# Reading the interface between a minibinder and a YrhC-like protein

The target is a YrhC-like protein from Bacillaceae, possibly a single domain of it. Its binding site is a largely hydrophobic helical surface, dotted with hydroxyl groups and edged by a few positive charges.

Target sequence: MDAKELQAKIQDYTRYAMILTTVSAFLYIGVAFQHAGKEALQIYTMMGTTVIMLSGAVFFVLRARKLKKLMQEQDD

Starting minibinder, 76 residues: NPPSPDEAQEEENAPNRAFLARQKAILEGTVAGHEAELAAAKASGEPDPRLIEILTELIGIGKVNAALDQEIIDLL

Here is the predicted structure of the unmutated complex.
């Protein structure tokens, strides 16, 4: 895998992670301001969806960090 | 003269860093509000265990989201 291909993948994974944390933040803020007025099922469903999205974001951050480390090792 | 590939990438990344920094600040403020609510709920003469559980989870989710936003800023 050449350096251009590696850099493109790092950018893609970083963008995917950013999208997921942004959608997660939107859901989180919605729950945070309305938890007193919502039914328990709605609260737990929104929190569960947020956790799933953050788990995906962790995956892409870890993948991007791994590829960035590999790219640095190629330069050595 | 169009920007070099590195300059074009930085032009995209700088606004994204700013956006994520603002999102992180909002998340941290929301978490601080929940931390205050949790402390008040625990100090109550009749603590509500469901409210304490929801606030604890919201604090955790918000902290992870904010931390991931910072990790993404560091990748950009």
């Amino acid at each position: 895998m050449d350096a251009k291909e590696l850099q493109a993948k790092i950018q893609d994974y970083t963008r995917y992670a950013m999208i997921l944390t942004t959608v997660s933040a939107f859901l989180y803020i919605g729950v945070a301001f309305q938890h007193a007025g919502k039914e328990a099922l709605q609260i737990y469903t929104m929190m569960g969806t947020t956790v799933i999205m953050l788990s995906g974001a962790v995956f892409f951050v870890l993948r991007a960090r791994k590829l960035k480390k590999l790219m640095q090792e190629q330069d050595d | 003269n169009p920007p070099s590939p590195d300059e074009a990438q930085e032009e995209e990344n700088a606004p994204n860093r700013a956006f994520l920094a603002r999102q992180k600040a909002i998340l941290e403020g929301t978490v601080a509000g929940h931390e205050a609510e949790l402390a008040a709920a625990k100090a109550s003469g009749e603590p509500d265990p469901r409210l304490i559980e929801i606030l604890t989870e919201l604090i955790g989710i918000g902290k992870v989201n904010a931390a991931l936003d910072q990790e993404i800023i560091d990748l950009l």

The binder lays two helices across this site. Helix 1 passes target M18, T22, A25 and Y28, while helix 2 also reaches target M47, L54 and V58. All structures and binding effects here come from computation, and experiments might tell a different story.

Each round mutates the incumbent, the best binder so far, and is judged against it.

## Round 1

What happens with E12→Q and T30→F in helix 1, plus G62→L in helix 2? Predicted binding hardly moves, so the starting design stays.

Binder F30 adds target I29 to its contact with target Y28, and L62 meets the tyrosine that glycine only grazed. However, Q12 gives up a salt bridge to target R15, and binder L27 leaves Y28. Gains and losses may cancel.

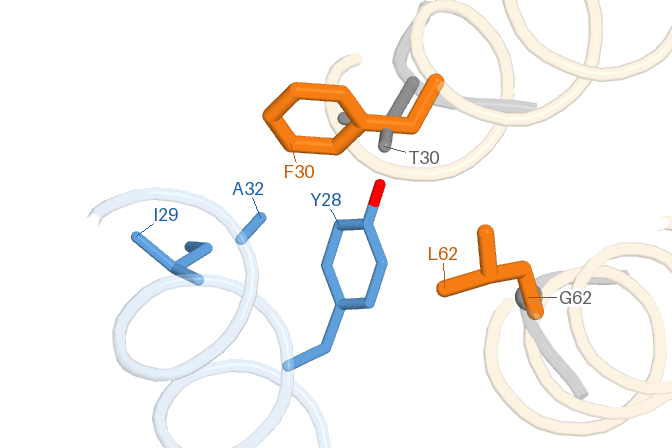
T30→F and G62→L near target Y28, I29 and A32, with old side chains gray, new ones orange and target residues blue. The close-ups each come from a single predicted structure, whose polar contacts are dashed; the text goes by what most predictions agree on, which may be fewer bonds.

## Round 2

How does the binder fare with E11→A in helix 1, and K63→R and I72→V in helix 2? The trio is predicted to boost binding and is carried forward.

Binder positions 11 and 63 make no lasting target contact before or after. The smaller V72 keeps target A17 and M18 but releases T21, while binder E71 gains target V61. These contacts do not clearly explain the gain, and no single mutation can claim it.

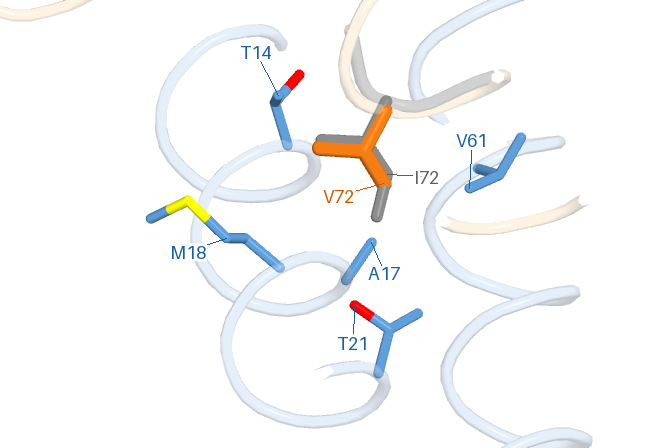
I72→V among target A17, M18 and T21.

## Round 3

What follows from N16→S in helix 1 with I61→R and E71→D in helix 2? They are predicted to diminish binding, and the incumbent stays.

Binder S16 and D71 keep their predecessors' partners. Binder I61 lies among target Y28, M47, T50 and V51, and arginine loses T50. Placing a charge in this mostly nonpolar patch is a plausible cost, though it is not tested alone.

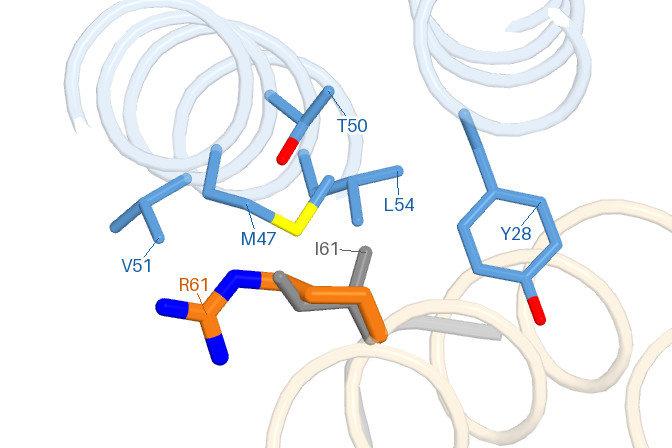
I61→R beside target Y28, M47, T50 and V51.

## Round 4

Where do F19→Y and L27→P in helix 1, with E71→G in helix 2, lead? Predicted binding is diminished, so none is kept.

Binder Y19 gains a hydrogen bond to target T22, but P27 loses target A25 and G71 forfeits a salt bridge to target R65. Binder H34 also loses its hydrogen bond to target Y28. Proline and glycine both tend to destabilize helices, which may contribute.

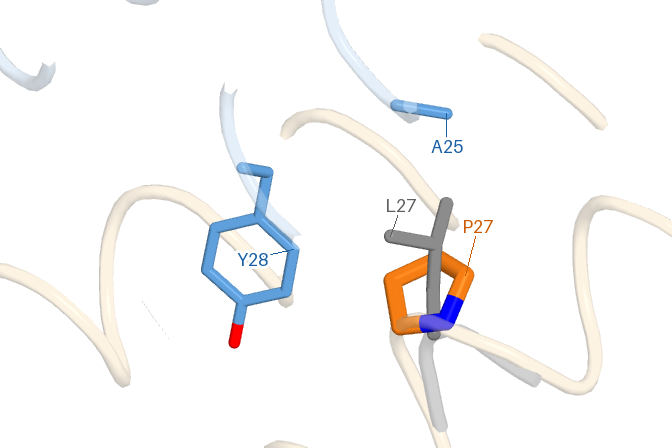
L27→P next to target A25 and Y28.

## Round 5

What does I61→F do alone in helix 2? It is predicted to diminish binding, and isoleucine stays.

The ring touches the same target residues, Y28, M47, T50 and V51, so lost partners are not the explanation. Taken with the arginine in round 3, this suggests that the patch prefers isoleucine's compact shape to a larger side chain.

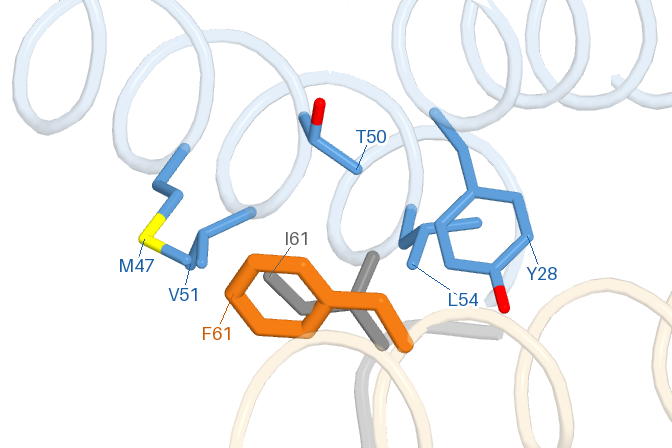
I61→F among target Y28, M47, T50 and V51.

## Round 6

What about Q23→A and L27→A in helix 1, with E53→M in helix 2? The combination diminishes predicted binding and is dropped.

Both alanines lose target A25, and binder A27 only grazes target Y28. Binder M53 replaces a hydrogen bond to target Y44 with packing. Hydrogen bonds from binder H34 and the L58 backbone to target Y28 also disappear. The shorter side chains may leave this region poorly covered.

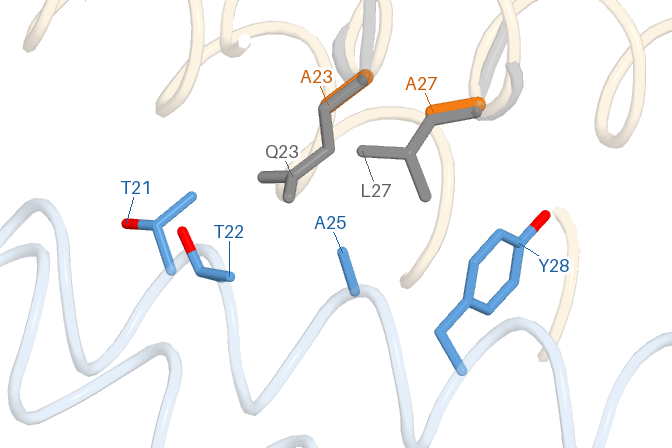
L27→A and Q23→A opposite target T22, A25 and Y28.

## Round 7

How do N16→Y and L27→H in helix 1 combine with E71→L in helix 2? Together they are expected to diminish binding, leaving the incumbent in place.

Binder Y16 still meets target M18, and H27 still meets target A25 and Y28, though with a more polar side chain. Binder L71 cannot form the salt bridge to target R65, and binder H34 and E37 lose hydrogen bonds to target Y28 and H35, respectively. Any of these changes could matter.

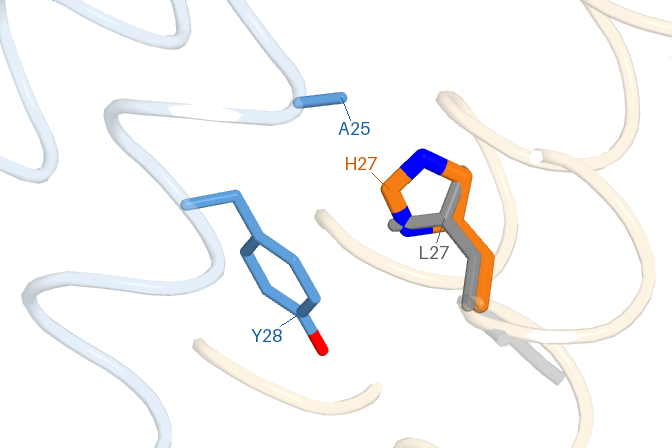
L27→H beside target A25 and Y28.

## Round 8

What comes of shortening an acid in helix 2 with E53→D? Predicted binding is essentially unchanged, and glutamate stays.

Either acid forms a hydrogen bond to target Y44, so this contact appears to tolerate a shorter reach.

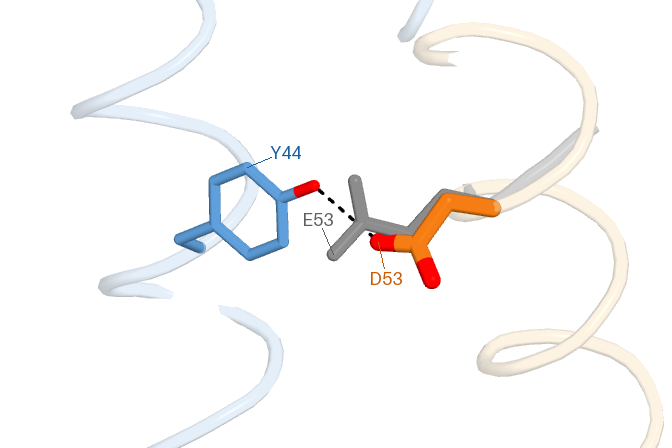
E53→D near target Y44.

## Round 9

What is the effect of H34→D in helix 1? This mutation is predicted to boost binding and joins the incumbent.

Aspartate gives up histidine's contacts with target A32 but keeps the hydrogen bond to target Y28. That tyrosine now bonds to the backbone of binder V31 instead of binder L58. Binder L27 also gains target I29, and Q23 regains a hydrogen bond to target T22. A carboxylate is a good acceptor for a tyrosine hydroxyl, and this small one may let helix 1 settle more favorably.

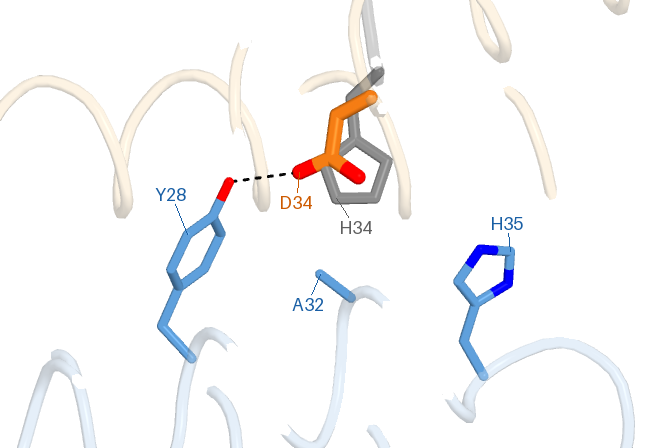
H34→D with target Y28, A32 and H35.

## Round 10

How does the design respond to F19→L and V31→P in helix 1, plus L58→F in helix 2? Predicted binding is sharply diminished, and all are discarded.

Binder L19 loses target T22, and F58 loses target M47. Binder P31 loses its backbone hydrogen bond to target Y28, which shifts back to position 58, and binder D34 loses its bond to Y28 too. Proline may distort helix 1 here, but its share of the damage is unknown.

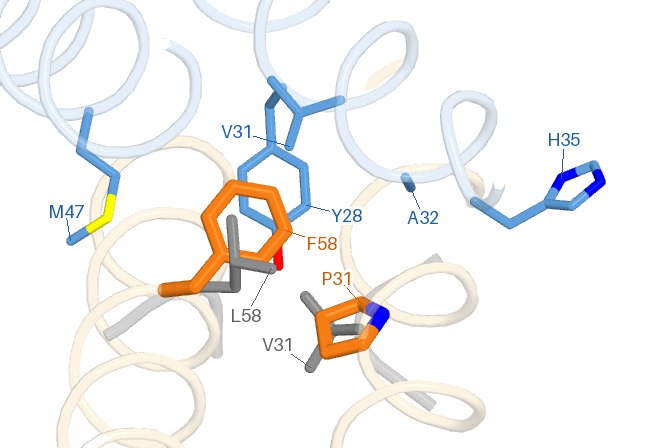
Binder L58→F and V31→P near target Y28, V31 and M47.

## Round 11

What happens when helix 2 takes E53→S? Computed binding stays level, so the incumbent remains.

Serine loses the hydrogen bond to target Y44 and finds no stable replacement. That bond probably contributes little, perhaps because water can satisfy the same groups.

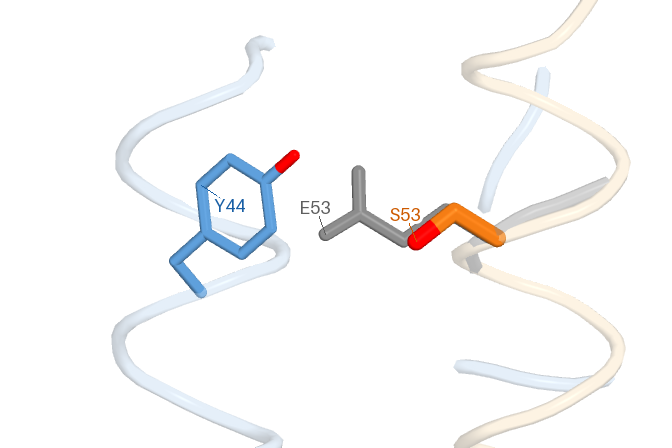
E53→S beside target Y44.

## Round 12

How does N65→M in helix 2 turn out? Methionine is predicted to diminish binding and is not adopted.

Binder N65 forms hydrogen bonds with target S24 and the backbone of target T21 and A25. Methionine lies against target S24, A25, Y28 and L54 but makes none of those bonds. This spot seems to need a polar partner despite its hydrophobic surroundings.

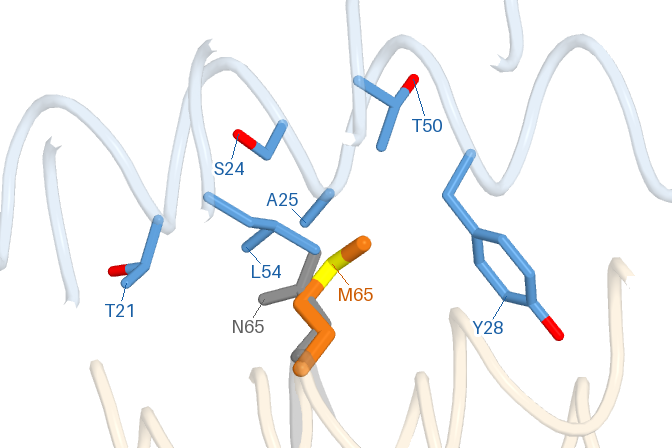
N65→M among target T21, S24, A25, Y28 and L54.

## Round 13

What do E53→F, E57→G and L75→E do together in helix 2? They leave predicted binding about where it was and are not kept.

Binder F53 rests against target Y44 in place of a hydrogen bond, and G57 nearly loses target M47. Binder E75 exchanges contacts with target T14, V61 and A64 for salt bridges to target R65 and K68. Charge pairing may offset the lost packing.

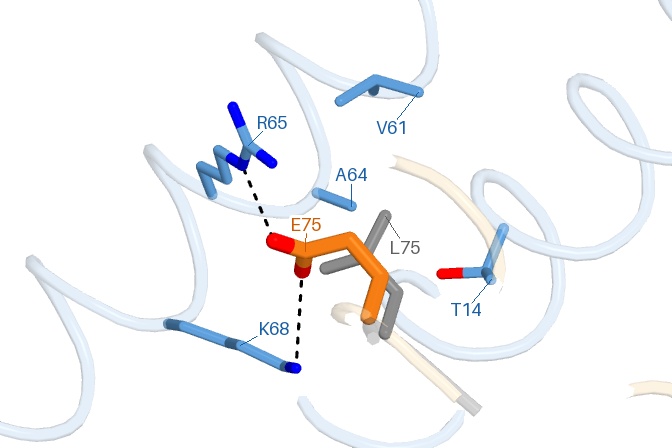
L75→E near target V61, A64, R65 and K68.

## Round 14

What does L51→V in helix 2 bring? No clear change in binding is predicted, and leucine stays.

Binder L51 only brushes target H35, and valine has no persistent partner, so there is probably little to lose.

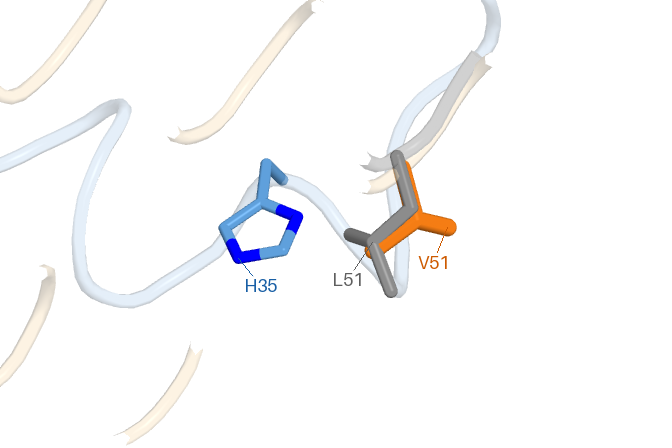
Binder L51→V near target H35.

## Round 15

What about Q9→N, early in helix 1? Modelled binding is much the same, so glutamine remains.

The shorter amide still touches target Q11 but loses the hydrogen bond. Binder N13 forms one to Q11 instead, which may compensate.

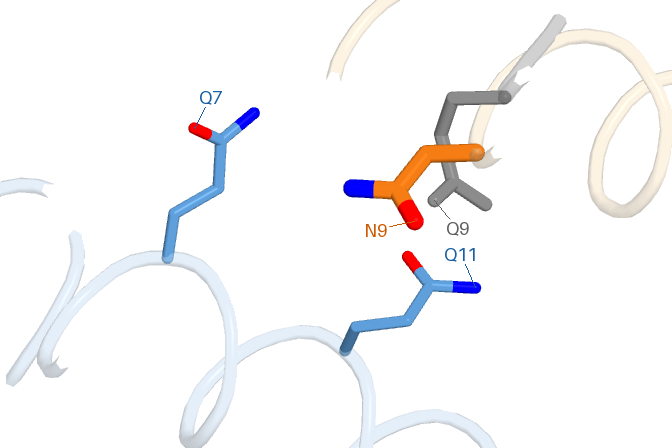
Q9→N alongside target Q7 and Q11.

## Round 16

How does helix 2 take L68→F? The prediction is a near tie, and the incumbent stays.

Leucine contacts target T21, L54 and V58, whereas phenylalanine contacts target V58 and V61. The ring seems to exchange one patch for another of similar value.

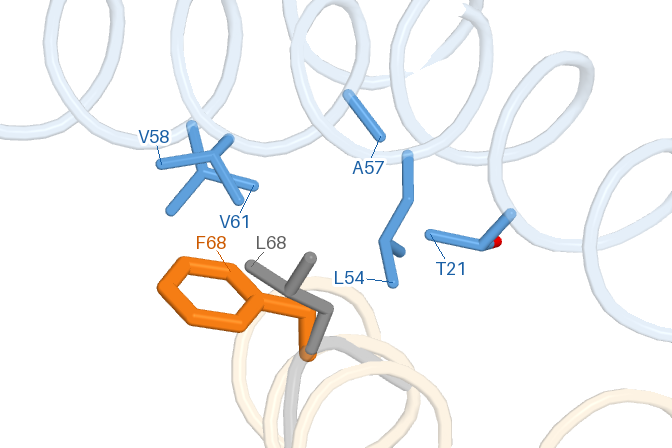
L68→F among target T21, L54, V58 and V61.

## Round 17

What results from I54→V, L58→M and V72→L, all in helix 2? These swaps are predicted to diminish binding and are set aside.

Binder V54 loses target Y44, M58 leaves target Y28 while gaining A32 and H35, and L72 adds target T14 and V61. New contacts need not mean a better fit. Losing the tyrosine contacts may outweigh them, although the mutations are not separated.

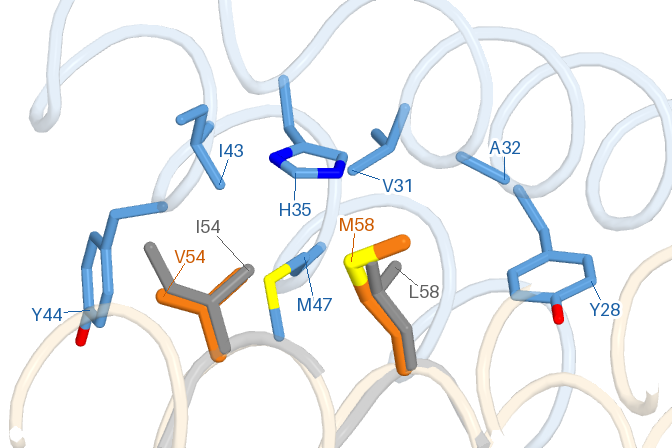
L58→M and I54→V near target Y28, H35, I43, Y44 and M47.

## Round 18

What does N65→D do in helix 2? Predicted binding holds steady, and asparagine stays.

Aspartate retains contact with target S24, A25 and L54, along with the hydrogen bond to the A25 backbone, but loses the bonds to target T21 and S24. Compared with methionine in round 12, this suggests that a small polar side chain matters more than keeping every bond.

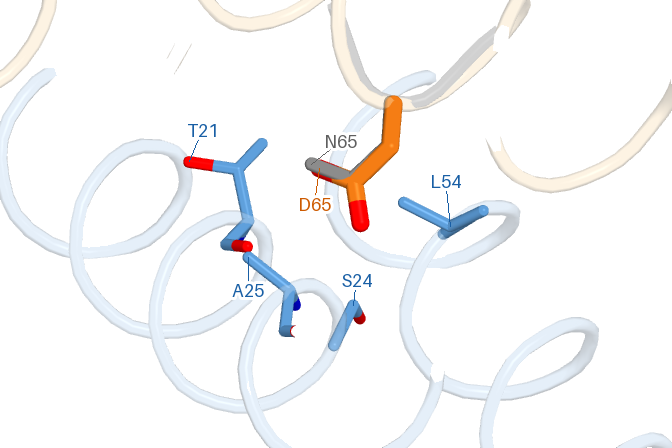
N65→D among target T21, S24, A25 and L54.

## The resulting design

The best design is the incumbent from round 9, carrying E11→A, H34→D, K63→R and I72→V. It is predicted to bind far better than the start, and its interface is modelled with confidence.

Final sequence: NPPSPDEAQEAENAPNRAFLARQKAILEGTVAGDEAELAAAKASGEPDPRLIEILTELIGIGRVNAALDQEVIDLL

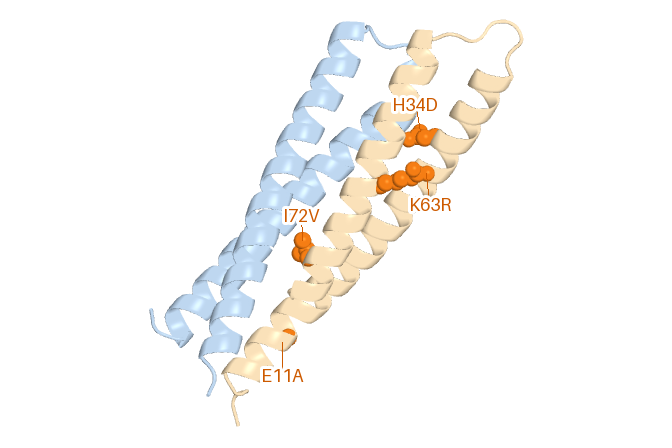
The whole final complex, with the target pale blue, the binder pale orange and side chains that differ from the start as orange spheres.

## What this target wants

The predictions favor a binder that surrounds target Y28. Aspartate at binder position 34 supplies a hydrogen bond and is the only mutation to boost predicted binding when tried alone. Binder L27, V31, L58 and I61 provide aliphatic packing around the ring. The evidence is most direct at position 61, where isoleucine outperforms phenylalanine.

Further along, the predictions favor a small polar residue, asparagine or aspartate, at binder position 65, facing target S24 and A25. Binder F19 and Q23 cover target T22, and binder V72 meets target A17 and M18, though these positions change only in combinations. Binder position 68 accepts leucine or phenylalanine, and positions 9, 51 and 53 tolerate the substitutions tried.

The predictions disfavor extra bulk at binder position 61 and methionine at 65. With less certainty, since the mutations come in groups, they also argue against a charge at 61, proline within helix 1, trimming positions 23 and 27 to alanine, and replacing L58. Every round that breaks the hydrogen bond between binder position 34 and target Y28 diminishes predicted binding.